A phenylalanine, flanked by leucines on neighbouring helices, marked the site on the flagellar protein FliT from Pseudoalteromonas where an 83-residue minibinder lay. Every verdict on binding here, like every structure, came from computation rather than measurement.

Target: MQANIHDLQAQLEKVESALSEENIESCVELVNELHLMLESFFNSDSDIPSEAHPQLNQLLQKLDGYSSDILLKKNEAKSQLTSIVKNKKKVGLYNQIK

Starting binder: NNSFFSSSESERQIILRYYRVRLLKVLGEDNVDYDEFFSKISDGDLDYLKYVAEEKLEDGEFSEKAKEKLRRLLEMAEELIAQ

This is the structural model for those sequences.
Amino acid sequence: MQANIHDLQAQLEKVESALSEENIESCVELVNELHLMLESFFNSDSDIPSEAHPQLNQLLQKLDGYSSDILLKKNEAKSQLTSIVKNKKKVGLYNQIK
Amino acid sequence: NNSFFSSSESERQIILRYYRVRLLKVLGEDNVDYDEFFSKISDGDLDYLKYVAEEKLEDGEFSEKAKEKLRRLLEMAEELIAQ
Repeated sequence: MQANIHDLQAQLEKVESALSEENIESCVELVNELHLMLESFFNSDSDIPSEAHPQLNQLLQKLDGYSSDILLKKNEAKSQLTSIVKNKKKVGLYNQIK
Repeated sequence: NNSFFSSSESERQIILRYYRVRLLKVLGEDNVDYDEFFSKISDGDLDYLKYVAEEKLEDGEFSEKAKEKLRRLLEMAEELIAQ
């Protein structure tokens, strides 16, 4: 059975819930599943009726924003770790020089 | 049959937005299975992927590691188009 727009929307709402809980691992899993559903939807031979375009565009626009948020949260976690490592390296290098 | 040029403007924007999200997902992954990624992309969509990858390389502020992924995606898309 091919995914329909209602199924895509329901999955997007699960992503929204996981984002609000800041559960990045759950977000990644739910987004991965949504991408499989989107693949099935877009790889079908069915034309996308023009009346469905606004809902699809809105869904994809939301997903684009959520994907950016997920990447941002992953980068914030990496940046915090990188900043801690860089600060330790800076202090260590500075102490060596001095 | 070239879907990139035969699509309506509204449909083209939907497909472009879809590939922007797919690229953003790939850029967020530590290890990318490029063969699996391309196995799920129709030949008619390779030009969309190429366009979005070039767009991201030109306008995006990405790490060098993310840019390497984009260059590899672009290279593979071009190879598949050329076959």

The binder's first helix supplied most contacts, setting Ile14, Tyr18 and Val21 against a hydrophobic patch that included the target's Leu38, Phe42, Leu56, Leu60 and Leu63. Each trial altered the reference, meaning the best design so far, initially this starting binder.

The first trial combined Y18F and R22E and was predicted to impair binding. Unlike the tyrosine, binder Phe18 missed target Leu60, though it still met Leu38 and Phe42. Binder Arg22 had formed a salt bridge with target Glu39; glutamate gained a hydrogen bond to target His35 but placed a like charge beside Glu39, a probable source of repulsion.

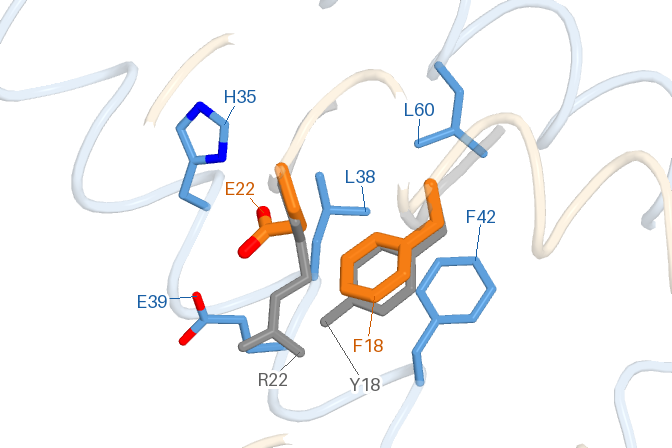
Y18F and R22E, with old side chains gray, new ones orange, and target His35, Leu38, Glu39, Phe42 and Leu60 blue. Each close-up shows one of several predicted models, with close polar atoms joined by dashes; the discussion ignores those that don't recur across predictions.

With I14S and R17Q, the design was predicted to bind far worse. Binder Ile14 had nestled among target Phe42, His53, Leu56 and Asn57, while binder Arg17 hydrogen-bonded to Asn57. No reliable pose emerged, but small, polar serine plausibly left that pocket underfilled.

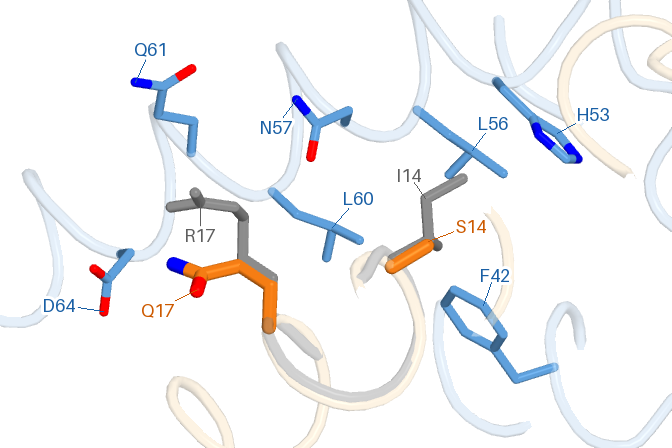
I14S and R17Q overlaid on the reference pose, near target Phe42, His53, Asn57 and Leu60.

Pairing I14T with K25E was expected to reduce affinity sharply. The binder could not be placed with confidence. Threonine may have brought a hydroxyl into a largely nonpolar pocket, although replacing the lysine that lay against target His35 could also have contributed.

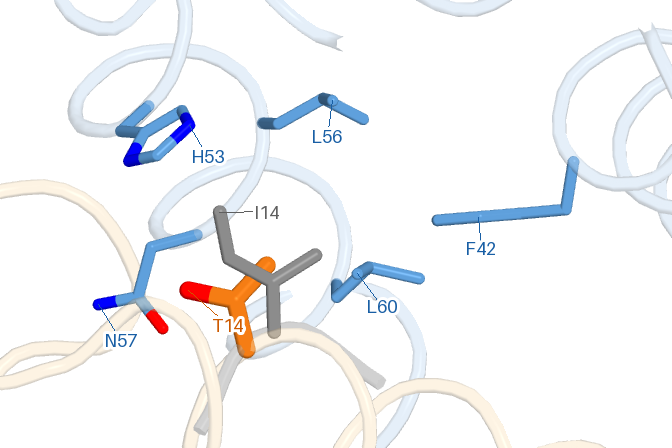
I14T overlaid on the reference pose, near target Phe42, His53 and Leu56.

The substitutions E11D and R17K left predicted binding about the same. Binder Asp11 hydrogen-bonded to target His53, which glutamate had only grazed. Lysine preserved arginine's charge and its contacts with target Asn57 and Leu60, though not Gln61. Neither substitution was kept.

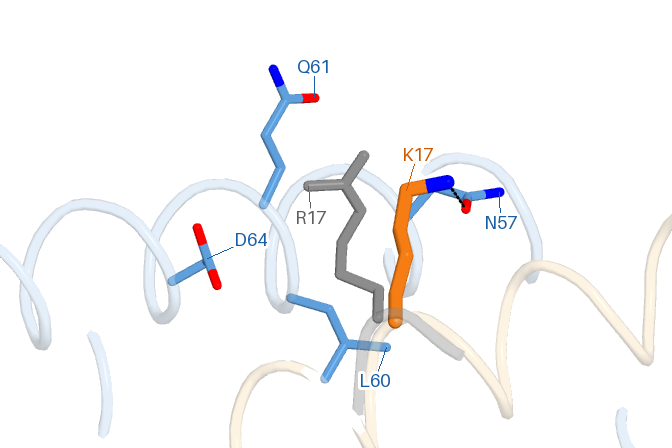
R17K beside target Asn57, Leu60, Gln61 and Asp64.

I14H together with K25R was predicted to impair binding severely, and yielded no dependable pose. Arginine conserved the charge next to target His35, so suspicion fell more on the polar imidazole replacing isoleucine beside target Phe42.

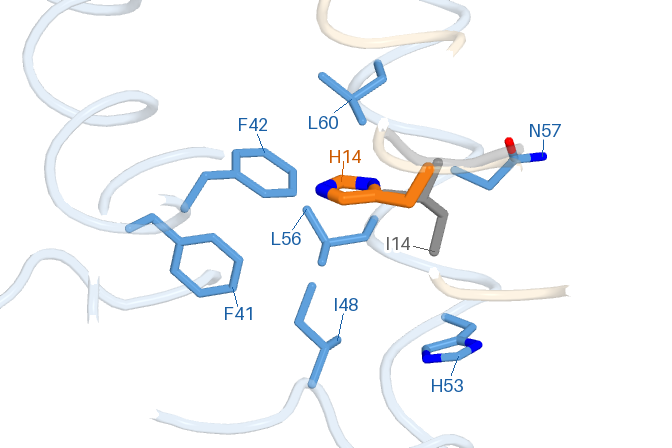
I14H overlaid on the reference pose, among target Phe42, Ile48, His53 and Leu56.

For V21D with E29H, expected affinity fell steeply, and the pose was uncertain. Binder Val21 had rested on target Leu63 and Asp64, whereas Glu29, in a binder loop, had no lasting contact. A carboxylate beside both a leucine and another acid seemed the likelier problem.

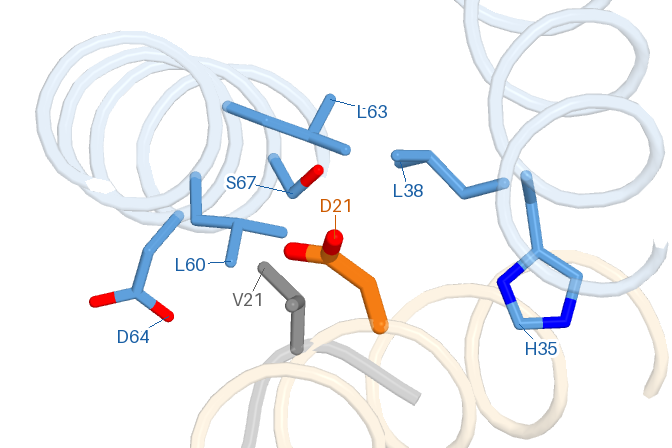
V21D near target Leu60, Leu63 and Asp64.

The variant carrying R17Y and L24A was predicted to bind much worse. Tyrosine still lay against target Leu60 and Gln61 but lacked arginine's hydrogen bond to Asn57. Alanine gave up leucine's contacts with target Ser67 and Ser68. The pose shifted, and either loss could have mattered.

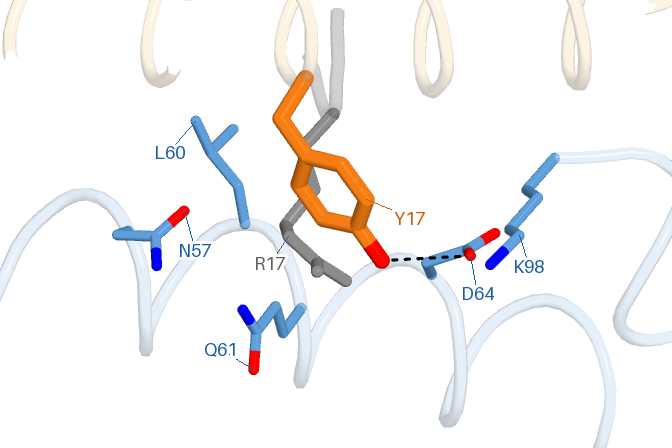
R17Y beside target Asn57, Leu60 and Gln61.

Y18N and L24Y were together expected to reduce affinity greatly. Asparagine removed the ring that had covered target Leu38, Phe42 and Leu60, while tyrosine added bulk near target Ser67 and Ser68. Without a trustworthy pose, lost packing and crowding both remained conjectures.

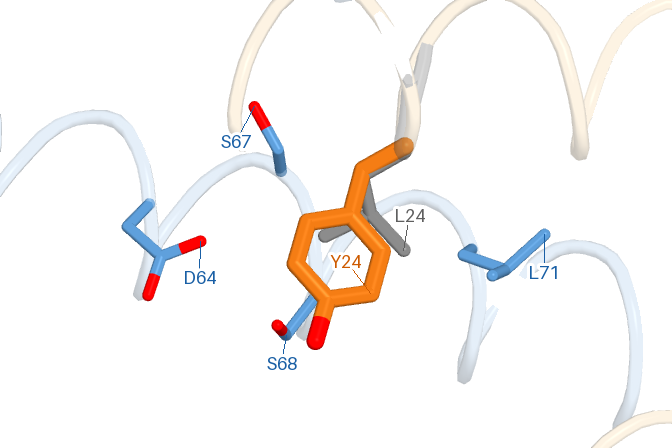
L24Y overlaid on the reference pose, near target Asp64, Ser67, Ser68 and Leu71.

A trial of I14P with D30M gave far worse predicted binding and no settled pose. Asp30, in a binder loop, had merely brushed target Lys78. Proline probably cost more, since it removed isoleucine's side chain from the pocket and tends to distort helices.

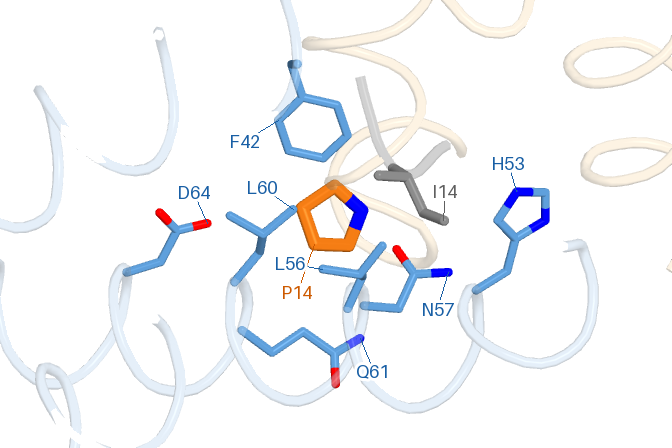
I14P among target Phe42, His53, Leu56 and Asn57.

Combining S10V with E11D was predicted to impair binding. Valine touched target His53 but could not retain serine's hydrogen bond, although binder Asp11 supplied one. Binder Lys40 also lost its packing against target Glu39. Because E11D had been tolerated earlier, valine was the likelier cause.

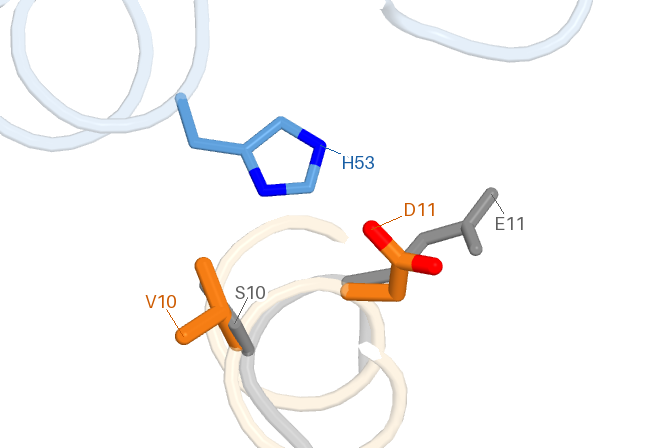
S10V and E11D beside target His53.

With Y18L and V21Y, expected affinity dropped heavily, and no convincing complex was modelled. The pair removed an aromatic ring beside target Phe42 and added one beside target Leu63, perhaps leaving a gap in one place and crowding the other.

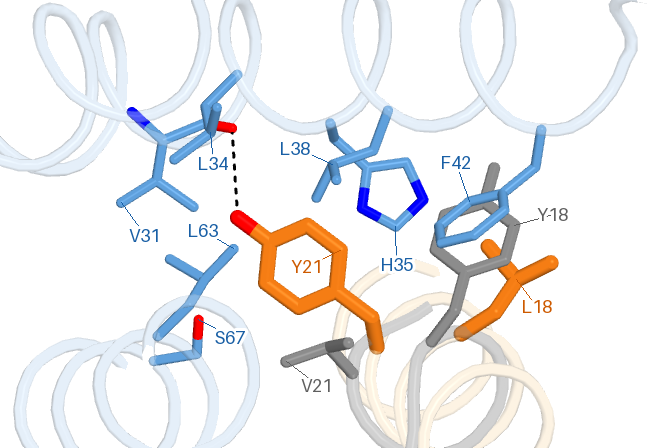
Y18L and V21Y near target His35, Leu38, Phe42 and Leu63.

V21F with E29D was predicted to bind far worse, its placement unresolved. The loop substitution was conservative and involved no steady contact, which suggested that phenylalanine was too bulky for valine's place against target Leu63 and Asp64.

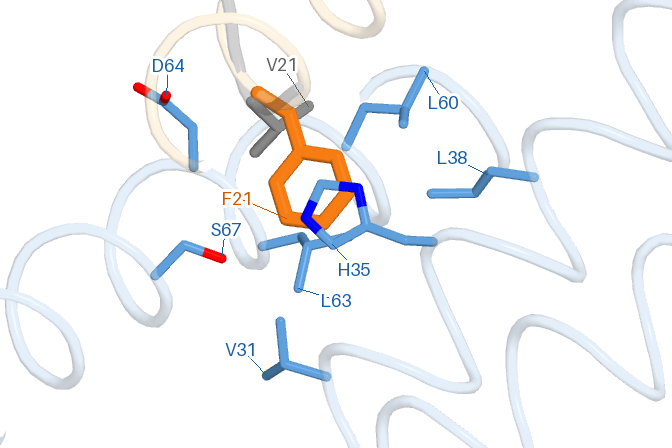
V21F near target Leu38, Leu60, Leu63 and Asp64.

S10A and R17K made little difference to expected affinity. Alanine touched target His53 without serine's hydrogen bond, and lysine again bonded to target Asn57. The serine hydroxyl thus appeared dispensable, and valine's earlier cost may have come from its branched shape. The starting design remained the reference.

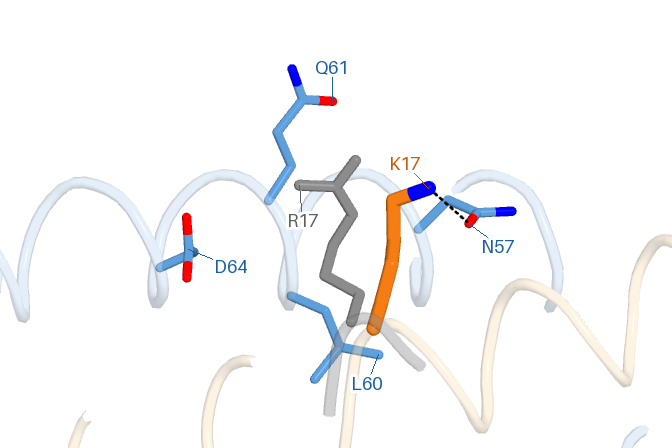
R17K with target Asn57, Leu60, Gln61 and Asp64.

I14L with V21L was predicted to improve binding. Binder Leu14 kept all of isoleucine's partners and also reached target Ile48, while binder Leu21 exchanged target Leu63 for Leu60 and stayed against Asp64. In the shifted pose, binder Ile15 met target Phe42, and binder Lys40 gained a backbone hydrogen bond with target Asn43. Reshaping these side chains while keeping them aliphatic apparently gave a closer fit, though neither could be credited alone. This variant became the reference.

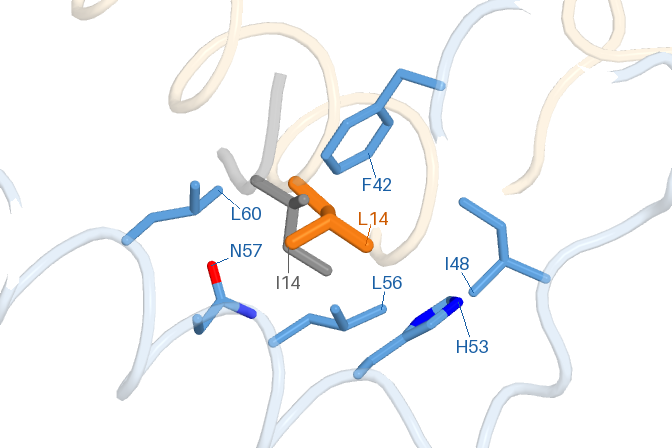
I14L among target Phe42, Ile48, His53, Leu56 and Asn57.

Adding S10R and R17G was expected to reduce affinity drastically. The binder adopted a different pose, with its Arg10 against target Glu25 and its Gly17 scarcely reaching target Val31. Their predecessors' hydrogen bonds to target His53 and Asn57 were gone, and glycine may also have loosened the helix.

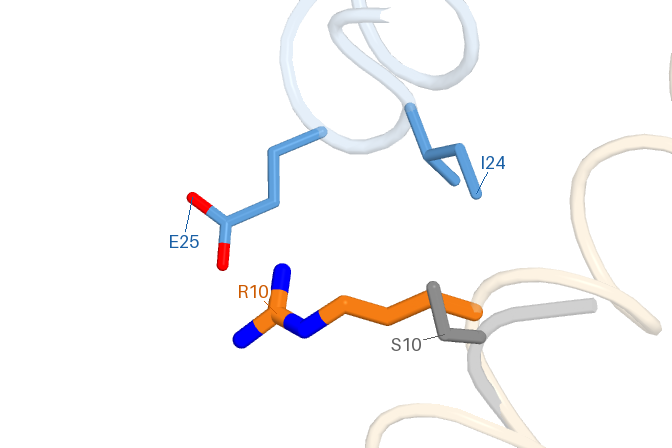
S10R near target Ile24 and Glu25, with the old binder overlaid on the new pose.

With I15R and K65E, the design was predicted to bind better. Binder Arg15 maintained isoleucine's packing against target Phe42 and added a hydrogen bond to its backbone, as a long chain with a polar tip can. The pose shifted: binder Glu11 bonded to the backbone of target Ile48 and binder Arg17 regained target Gln61, though the bond from binder Lys40 lapsed. Position 65, in the binder's fourth helix, made no steady contact before or after, so arginine offered the more visible explanation, without being tested alone. Both substitutions entered the reference.

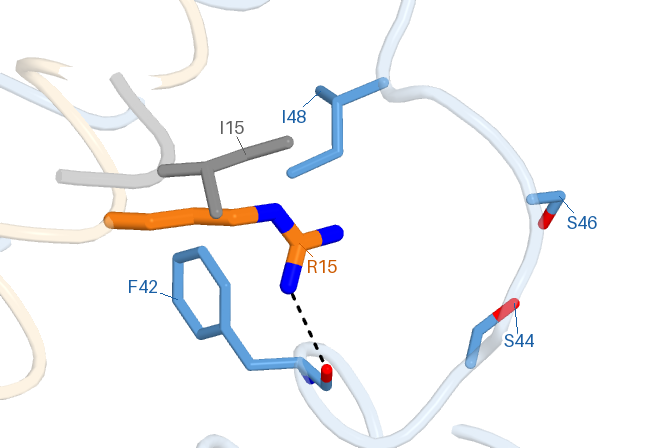
I15R beside target Phe42, Ser44, Ser46 and Ile48.

S42K and A66N were predicted to impair binding. Ser42, in a binder loop, had made a backbone hydrogen bond with target Asn43; lysine only skimmed target Ser68, and binder position 66 stayed out of steady contact. New polar contacts arose as the binder moved, but its Leu14 lost target His53 and its Tyr18 lost target Leu60, apparently a poor exchange.

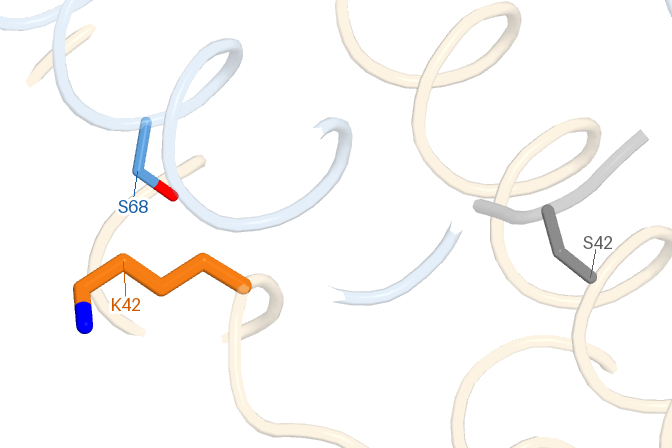
S42K near target Ser68, with the old binder overlaid on the new pose.

L24M with S63D left expected affinity essentially unchanged. Binder Leu24 had by then come to lie against target Lys98, and binder Ser63 had lightly touched target Asn95. Neither replacement held a contact, suggesting that these counted for little, and neither was adopted.

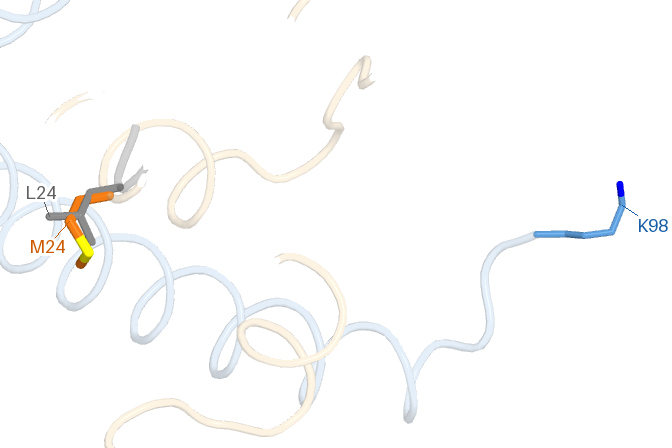
L24M beside target Lys98.

The best design overall carried I14L, I15R, V21L and K65E. Its interface was modelled with confidence, and it was predicted to bind far better than the start.

Final binder: NNSFFSSSESERQLRLRYYRLRLLKVLGEDNVDYDEFFSKISDGDLDYLKYVAEEKLEDGEFSEEAKEKLRRLLEMAEELIAQ

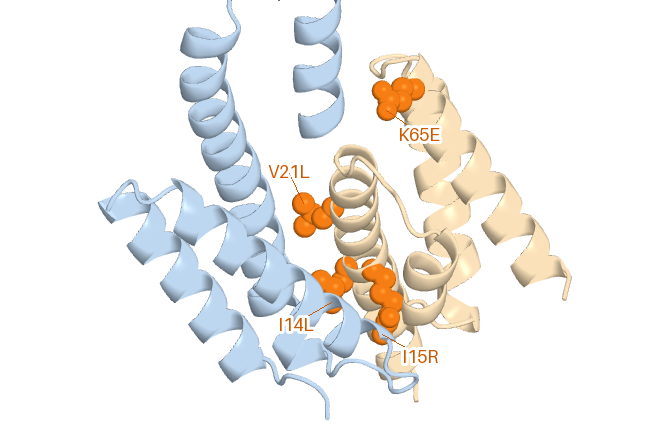
The whole final complex, with the target pale blue, the binder pale orange and the substituted side chains as orange spheres.

The predictions favored a binder helix with a closely fitted nonpolar face: leucine at 14 in the pocket by target Phe42 and Ile48, tyrosine at 18 across target Leu38, Phe42 and Leu60, and leucine at 21 against target Leu60. Around it, they favored arginine at 15 for the backbone of target Phe42, arginine or lysine at 17 for target Asn57, arginine at 22 for target Glu39, a small residue at 10 by target His53, and the loop serine at 42 by target Asn43.

Since substitutions came in pairs, the cautions were inferences too. Designs were predicted to bind worse with a polar residue or proline at binder position 14, an acid or aromatic ring at 21, smaller replacements for tyrosine at 18, tyrosine or glycine at 17, added bulk at 10, or a negative charge facing target Glu39.